# Reshaping a minibinder against a TnsA endonuclease domain protein

A phenylalanine on one of the target's helices lay at the center of the modelled binding site, with side chains from three binder strands gathered around it. The target was a TnsA endonuclease N-terminal domain-containing protein from Gammaproteobacteria, and its partner was a 92-residue minibinder.

Target sequence: MEACRSDDTAPRRGRRGRVAGRHVNLNEESHVTQTPPPVPPNAGLRRQLGAAFDKPPDSAGILQGVRPMRSGLAHVRIVHVPSRKNGNHMIACEGSLEEKAVLCLELDPTVDAYRCQPFAMKGPEGGRMVPDFAIRRGHSYAVIDIKPEGQLLRQTVATRIRWARHQLAESGIPHFLFTERILERQPDLQIRSQLKAGIPVALTAHQRQQLLACLHDAPLTVRQLRAEAIDRGISPFAVERLALLEDLRFSLHTHWSEITPLGGHTHEYTSCHVSGWGTVRDVCLPL

Starting binder sequence: GSEIIRFIIDGKKVEVQKHLNNGVLIRVKKPDGRKLVIYATLQSLADVDDDDPDKPKNWAVYIDRDGDSRFLDLRMSRRDLAKFALAVIRSF

Folding the sequences together gives this model.
């Protein structure tokens, strides 16, 4: 596991309006530098966070961010991902990294709920910023931004992220930065992608017990347990669902396949539970 | 405990079983013993509560043709999904 040096680094304060090599509207910066001590530009972030989790799905059953994606004909395709944690509604995502982050959040046992594009906040130059995700963990909230590592080398990007982190910290809200280093790590990504089919599956307690009984004496492969489900008239996706429920033991260090061995609760595998990969981790910003 | 509805289509024995999670399991046996499995389920609660058979919905689909399995994400109406499933059965 790669670790970030610090997720508590706040955006620097006290520098305003200095932008190298380009024209900036100095009237706005002048107003900031010549006024009485400013009112905090992002008061009420905790209230906005709470309200984001009360936003209902649209008429198509999709949980939209603060910018409805179907109102813009963006050249980036919108992806809809099912979310059991968000009432079995679809989550609208822009781009492949956001989709991969949704899979991480859906599978992270410490995350109770999440929202894409949860609210708008004021940026360092007075413009609009929209964080990529809000998450809820019990009674706590956090905010997540997603950026390709290459974009973090751009000072404008790094400055906006440090600003957002600082503003959120003033409201007691942790901020995490995810890159492809976490989101595209193999075999983790492949495993999450395969287990996605289990997200919408519901199993009765009896169905869970029937399938787990098949593992009593020895592990079965994915293919074998799937066949047991089908023979009993249970969804073939029950295998993925049982993995998501942490009912199965299997390796998190190899690709998931039809030959992956699956053990029950008492089976002694090396490392085979989903929870080991669901821990949110920061990435240090380059300075 | 879902009911199984049985059919004969083109000489093939077909069993259809509805699931409580809005899924349908279809099991097909040919006279030569080869088997086809089709499973489809809705991915969204909003789609579950909408009974319009012509409105496109998001389906997770599993197809196994005598051991050759495939997983598909399909967006189509319930009526079109039934036509798709029937075509798969008839081509088997």
């Amino acid at each position: 596991m790669e670790a970030c040096r610090s997720d508590d680094t706040a955006p620097r304060r006290g520098r305003r309006g200095r932008v190298a090599g380009r024209h900036v509207n100095l009237n706005e910066e002048s107003h900031v530098t010549q006024t009485p001590p400013p009112v905090p530009p992002n008061a009420g972030l905790r209230r906005q966070l709470g309200a984001a989790f009360d936003k209902p799905p649209d008429s198509a059953g999709i949980l939209q961010g603060v910018r409805p994606m179907r109102s813009g004909l963006a050249h980036v395709r919108i992806v809809h991902v099912p979310s059991r944690k968000n009432g079995n509604h679809m989550i609208a995502c822009e781009g492949s990294l956001e989709e991969k982050a949704v899979l991480c959040l859906e599978l992270d046992p410490t995350v109770d709920a999440y929202r894409c594009q949860p609210f708008a906040m004021k940026g360092p130059e007075g413009g609009r910023m929209v964080p990529d995700f809000a998450i809820r963990r019990g009674h706590s909230y956090a905010v997540i931004d997603i950026k390709p590592e290459g974009q973090l080398l751009r000072q404008t990007v790094a400055t906006r992220i440090r600003w957002a982190r600082h503003q959120l910290a003033e409201s007691g809200i942790p901020h995490f930065l995810f890159t492809e280093r976490i989101l595209e790590r193999q075999p983790d990504l492949q495993i999450r992608s395969q287990l996605k089919a289990g997200i919408p599956v519901a199993l009765t307690a009896h169905q869970r017990q029937q399938l787990l009984a098949c593992l009593h004496d020895a592990p079965l492969t994915v293919r074998q347990l799937r066949a047991e489900a089908i023979d009993r008239g249970i969804s073939p996706f029950a295998v993925e669902r049982l993995a998501l429920l942490e009912d199965l033991r299997f390796s998190l260090h190899t690709h998931w396949s039809e030959i992956t061995p699956l053990g029950g609760h008492t089976h002694e595998y090396t490392s085979c539970h989903v929870s080991g990969w669901g821990t949110v981790r920061d990435v240090c910003l380059p300075l | 405990g879902s009911e199984i509805i049985r059919f004969i289509i083109d000489g093939k024995k077909v069993e259809v079983q509805k699931h409580l999670n809005n899924g349908v399991l279809i099991r097909v046996k040919k006279p030569d013993g080869r088997k086809l499995v089709i499973y489809a389920t809705l991915q969204s609660l909003a789609d579950v509560d909408d009974d319009d058979p012509d409105k496109p919905k998001n389906w997770a689909v599993y197809i196994d043709r005598d051991g050759d399995s495939r997983f598909l994400d399909l967006r189509m109406s319930r009526r079109d999904l039934a036509k798709f499933a029937l075509a798969v059965i008839r081509s088997f």

All structures and effects of mutations described here were predicted by computer rather than measured.

The target's phenylalanine, F237, met binder residues Y39, A60, Y62 and F71. Binder strands 2 and 3 lay against the target's I230 to S235 stretch, while a binder loop reached its P82, N88 and M90. Each step mutated the parent sequence, meaning the best design so far, and only improvements were carried forward.

## Step 1. Y62M

The Y62M mutation, on binder strand 5, reduced predicted target engagement relative to the parent sequence. The tyrosine had rested against target residues R226, I230, P236 and F237, whereas methionine reached only the last two. A flexible chain probably covered this surface less well than a broad ring.

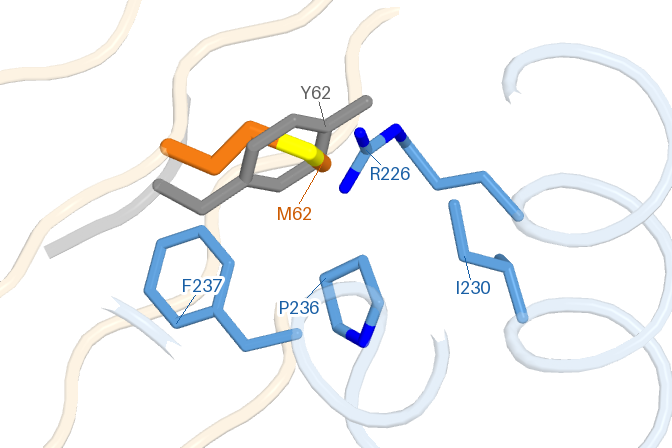
Y62M beside target R226, I230, P236 and F237, with the old side chain in gray, the new one in orange and target residues in blue. Dashes in these pictures mark polar contacts in a single prediction; the description keeps to bonds found in a majority of the models.

## Step 2. D73L

The D73L variant was predicted to bind the target far worse. D73, on binder strand 6, had no steady target contact, yet the variant could not be placed with confidence. The contacts did not explain this, although removing a negative charge near target K196 may have mattered.

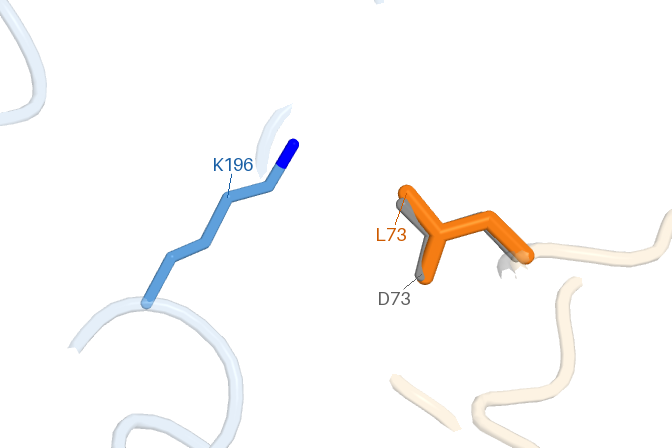
D73L near target K196, with the variant laid onto the parent's pose.

## Step 3. L42V/A60G/Y62N

In our computational screen, L42V/A60G/Y62N was predicted to weaken binding greatly. Binder position 42, on strand 4, lost a marginal contact with target P200, and position 60, on strand 5, lost target F237. The binder adopted a different pose, in which N62 met target P174 in place of the tyrosine's partners. Shrinking two neighbors of F237 plausibly undermined the site, but the mutations were not tested separately.

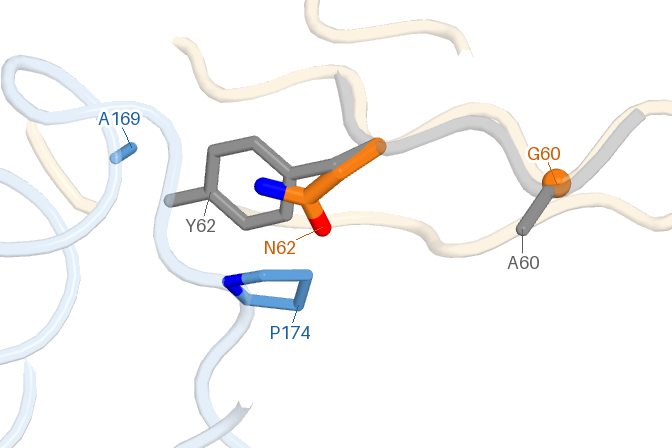
Y62N and A60G with target A169 and P174, the old binder laid onto the new pose.

## Step 4. Q17Y/S44T/F71Y

Predicted engagement fell with Q17Y/S44T/F71Y. On binder strand 2, Y17 lost the glutamine's faint contact with target G233, while loop residue T44 still touched target M90. On strand 6, Y71 kept target F237 but exchanged R226 for A197. The pose shifted, bringing binder L20 against target G233 and I234 in place of binder H19.

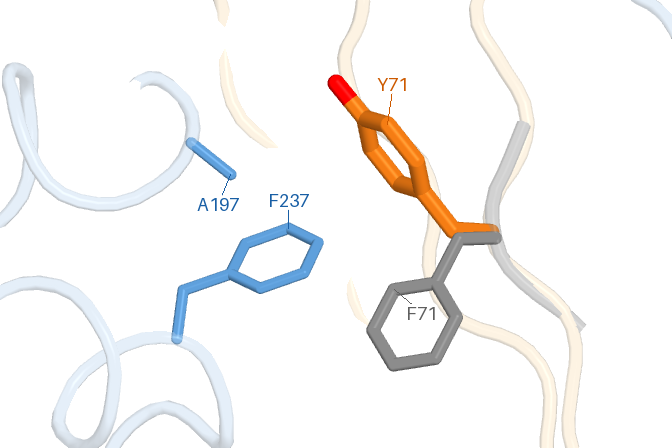
F71Y with target A197 and F237, the old binder laid onto the new pose.

## Step 5. F71Y

The variant carrying F71Y alone was also predicted to bind worse than the parent sequence. The ring again left target R226 for A197, and the pose shifted similarly. This mutation could therefore account for the previous loss. Tyrosine differs from phenylalanine only by a hydroxyl, so the extra bulk or polarity at the ring's tip was probably hard to accommodate.

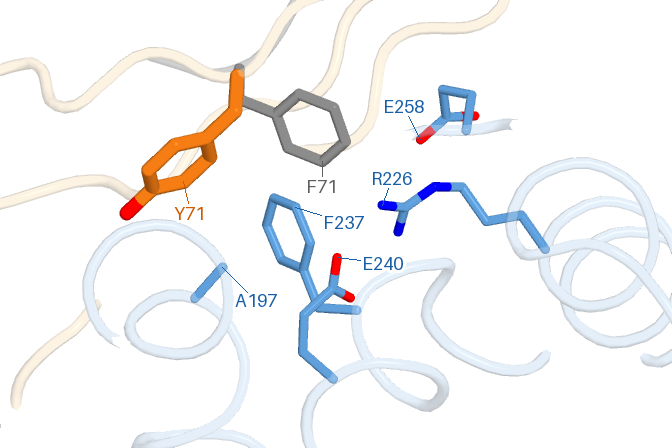
F71Y among target A197, R226, F237, E240 and E258.

## Step 6. R27Y

R27Y, on binder strand 3, was predicted to weaken binding. The arginine had lain against target I230 and hydrogen bonded to its backbone, whereas tyrosine made no lasting contact. The rigid ring apparently could not follow the arginine's path to I230.

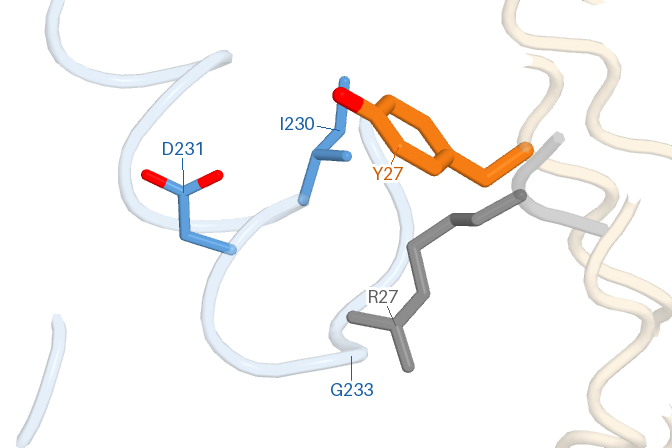
R27Y near target I230, D231 and G233.

## Step 7. Q43M

With Q43M, modelled engagement was comparable to that of the parent sequence. This binder loop residue kept target P82 and added K196. The pose shifted, so that binder H19 and L25 released target G233, binder L20 took it up, and binder N21 hydrogen bonded to the target backbone at A202 and S235. Gains and losses may have cancelled, and the mutation was not kept.

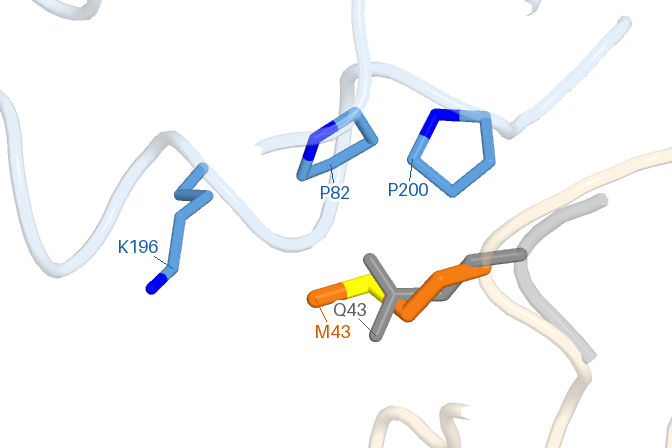
Q43M with target P82, K196 and P200, the old binder laid onto the new pose.

## Step 8. Q17R/L25H/Y39I

The Q17R/L25H/Y39I variant was predicted to bind far worse. In the parent sequence, Q17 had grazed target G233, L25 on strand 3 had rested against it, and Y39 on strand 4 had covered target S235, P236 and F237. No reliable pose emerged for the variant. Loss of the aromatic ring was a plausible cause, though the other two mutations could have contributed.

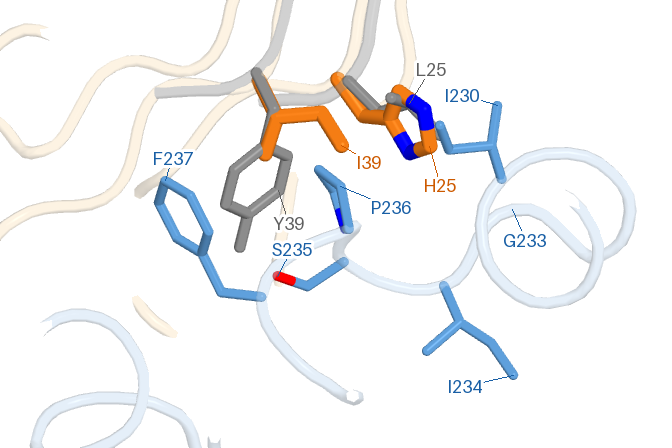
Y39I and L25H near target I230 and G233 through F237, with the variant laid onto the parent's pose.

## Step 9. A60F

In our screen, A60F was predicted to strengthen binding. The alanine on binder strand 5 had touched only target F237, but phenylalanine also reached P82, K196, A197 and P200. Elsewhere, binder F71 gained target A197 and binder Y62 lost target I230. The new ring seemed to fill a largely nonpolar hollow that a methyl group had left open. This variant became the parent sequence.

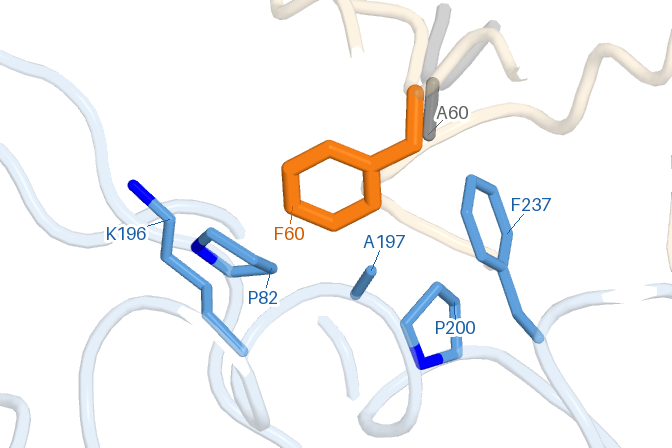
A60F among target P82, K196, A197, P200 and F237.

## Step 10. Y62A

Y62A sharply reduced predicted engagement relative to the new parent sequence. The tyrosine had still spanned target R226, P236 and F237, and without it the binder had no dependable placement. As in step 1, the result suggested that this surface needed a broad side chain, even with binder F60 nearby.

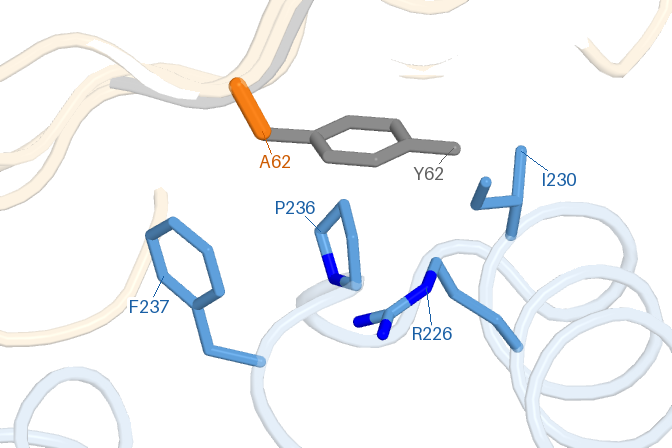
Y62A near target R226, I230, P236 and F237, with the variant laid onto the parent's pose.

## Step 11. S44M/A46Q/F84W

The S44M/A46Q/F84W variant was expected to bind about as well as the parent sequence. In the binder loop, M44 touched target M90 as serine had, and Q46 only brushed target A60 and M90. Binder position 84, on helix 1, made no steady contact in either form, and binder L25 lost a contact with target P236. The larger side chains added little interface and were not retained.

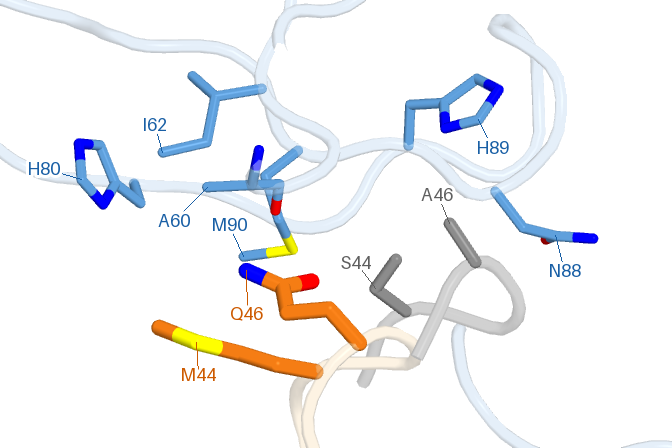
S44M and A46Q near target A60, I62, H80, N88, H89 and M90.

## Step 12. L42M

L42M was predicted to leave binding essentially unchanged. At this position on binder strand 4, leucine and methionine both merely grazed target P200. Exchanging similarly sized nonpolar residues apparently mattered little here, and leucine stayed.

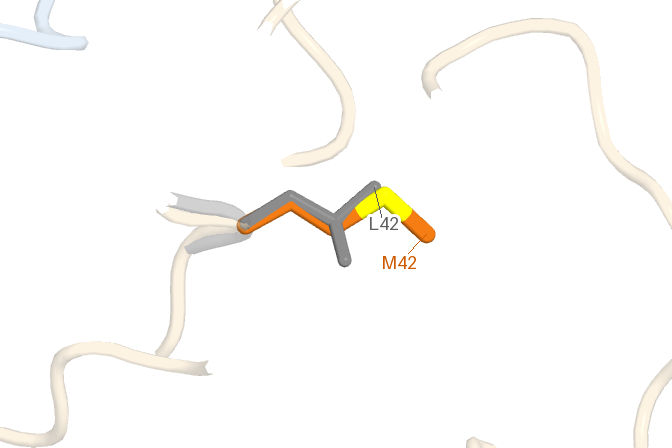
L42M, with no target residue close enough to be drawn.

## Step 13. F60V

F60V lowered computed engagement relative to the parent sequence. Valine kept target F237 but lost P82, K196, A197 and P200, and binder F71 also lost A197. Like alanine, valine was nonpolar but short, which suggested that the advantage of phenylalanine depended on its reach. F60 was retained.

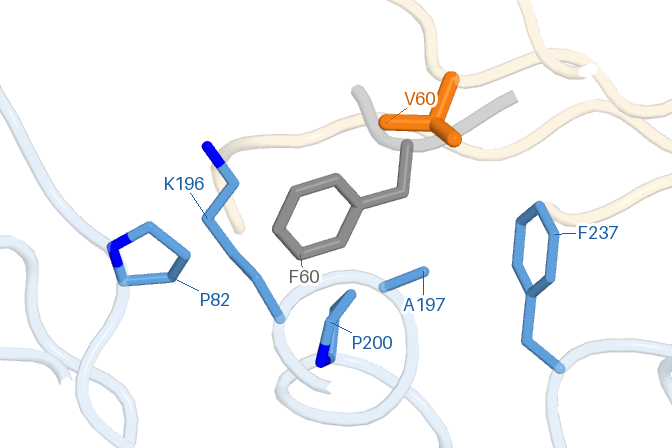
F60V among target P82, K196, A197, P200 and F237.

## Step 14. T41Q

The T41Q variant was predicted to bind the target better. Threonine, on binder strand 4, had only skimmed target P200 and F237, whereas glutamine settled against P200. No new hydrogen bond appeared, so the benefit probably came from a longer side chain closing the gap to the proline ring. T41Q joined A60F in the parent sequence.

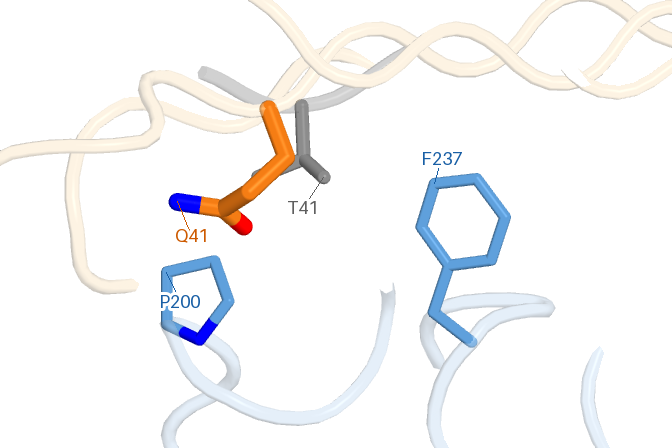
T41Q beside target P200 and F237.

## Step 15. R27L/S44N/R70W

In our screen, R27L/S44N/R70W was predicted to strengthen binding. Binder L27 gave up the hydrogen bond to target I230 but, unlike tyrosine in step 6, stayed against that residue. In the binder loop, N44 kept target M90 and added a hydrogen bond to the backbone of target A60. Binder position 70, on strand 6, had no steady contact before or after.

The pose also shifted, with binder L20 replacing H19 against target G233 and I234, and binder N21 bonding to the backbone of target A202. No single mutation could be credited, and all three entered the parent sequence.

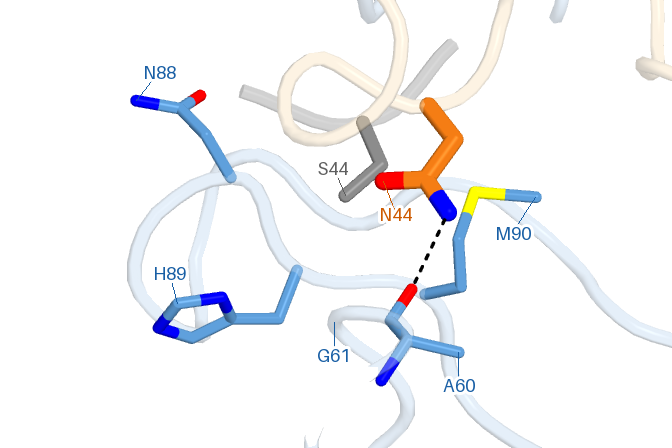
S44N near target A60, G61, N88, H89 and M90.

## Step 16. Y39F

Predicted engagement with Y39F was comparable to that of the parent sequence. The ring on binder strand 4 still covered target S235, P236 and F237, although its hydrogen bond to S235 was gone. A shift in pose traded other contacts: binder Q41 left target P200, for example, and binder F71 exchanged target R226 for A197. The ring thus seemed more important than its hydroxyl. Y39 remained.

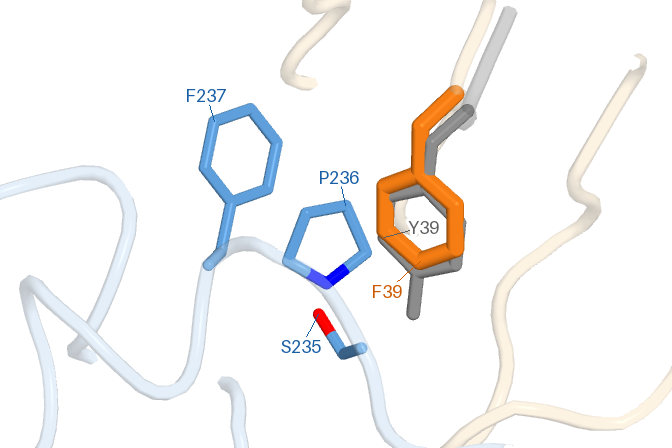
Y39F beside target S235, P236 and F237.

## Step 17. G67E

The G67E variant was predicted to bind about as well as the parent sequence. This binder loop position kept its backbone hydrogen bond to target R223, and the glutamate side chain lay against the arginine without forming a salt bridge. Binder Y62 gained target E258, but binder D73 came near the like-charged target E99, perhaps offsetting any benefit. The mutation was not kept.

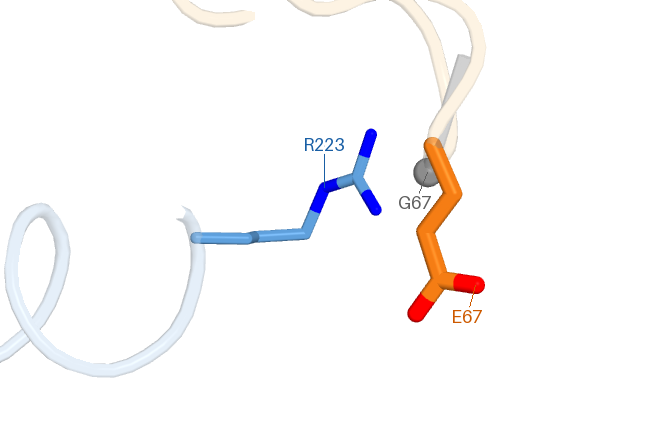
G67E beside target R223.

## What the target wanted from a binder

The best design came from step 15 and carried R27L/T41Q/S44N/A60F/R70W. Its predicted binding was far better than that of the starting design, and its interface was modelled with confidence.

Final binder sequence: GSEIIRFIIDGKKVEVQKHLNNGVLILVKKPDGRKLVIYAQLQNLADVDDDDPDKPKNWFVYIDRDGDSWFLDLRMSRRDLAKFALAVIRSF

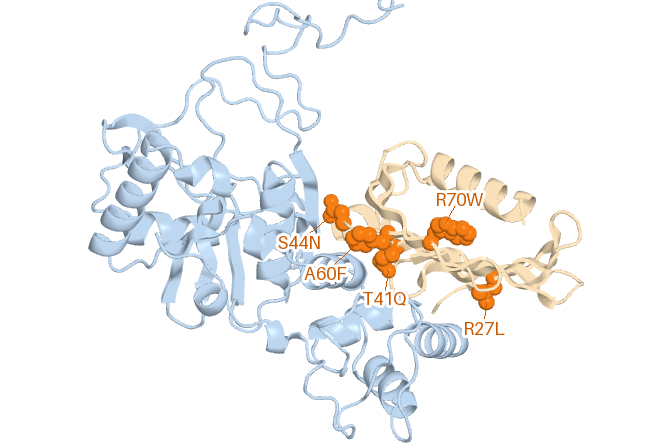
The whole final complex, with the target in pale blue, the binder in pale orange and side chains that differ from the start as orange spheres.

The predictions favored an aromatic cluster around target F237. It comprised tyrosine or phenylalanine at binder position 39, tyrosine at 62, phenylalanine at 71, and a phenylalanine at 60 that extended to target P82, K196, A197 and P200. Beside it they favored glutamine at 41, against target P200. Leucine at 27, against target I230, and asparagine at 44, bonded to the target backbone, were supported only as a group with W70.

Around this core, binder L20 covered target G233 to S235, and binder N21 hydrogen bonded to target A202, Q207 and S235. Binder D64 and D73 formed salt bridges with target R223 and K196, respectively, which suggested keeping both acidic.

The predictions disfavored short side chains at binder position 60, loss of the ring at 62, tyrosine at 27 or 71, and leucine at 73. Methionine at 42 or 43 and glutamate at 67 were tolerated but brought no predicted gain.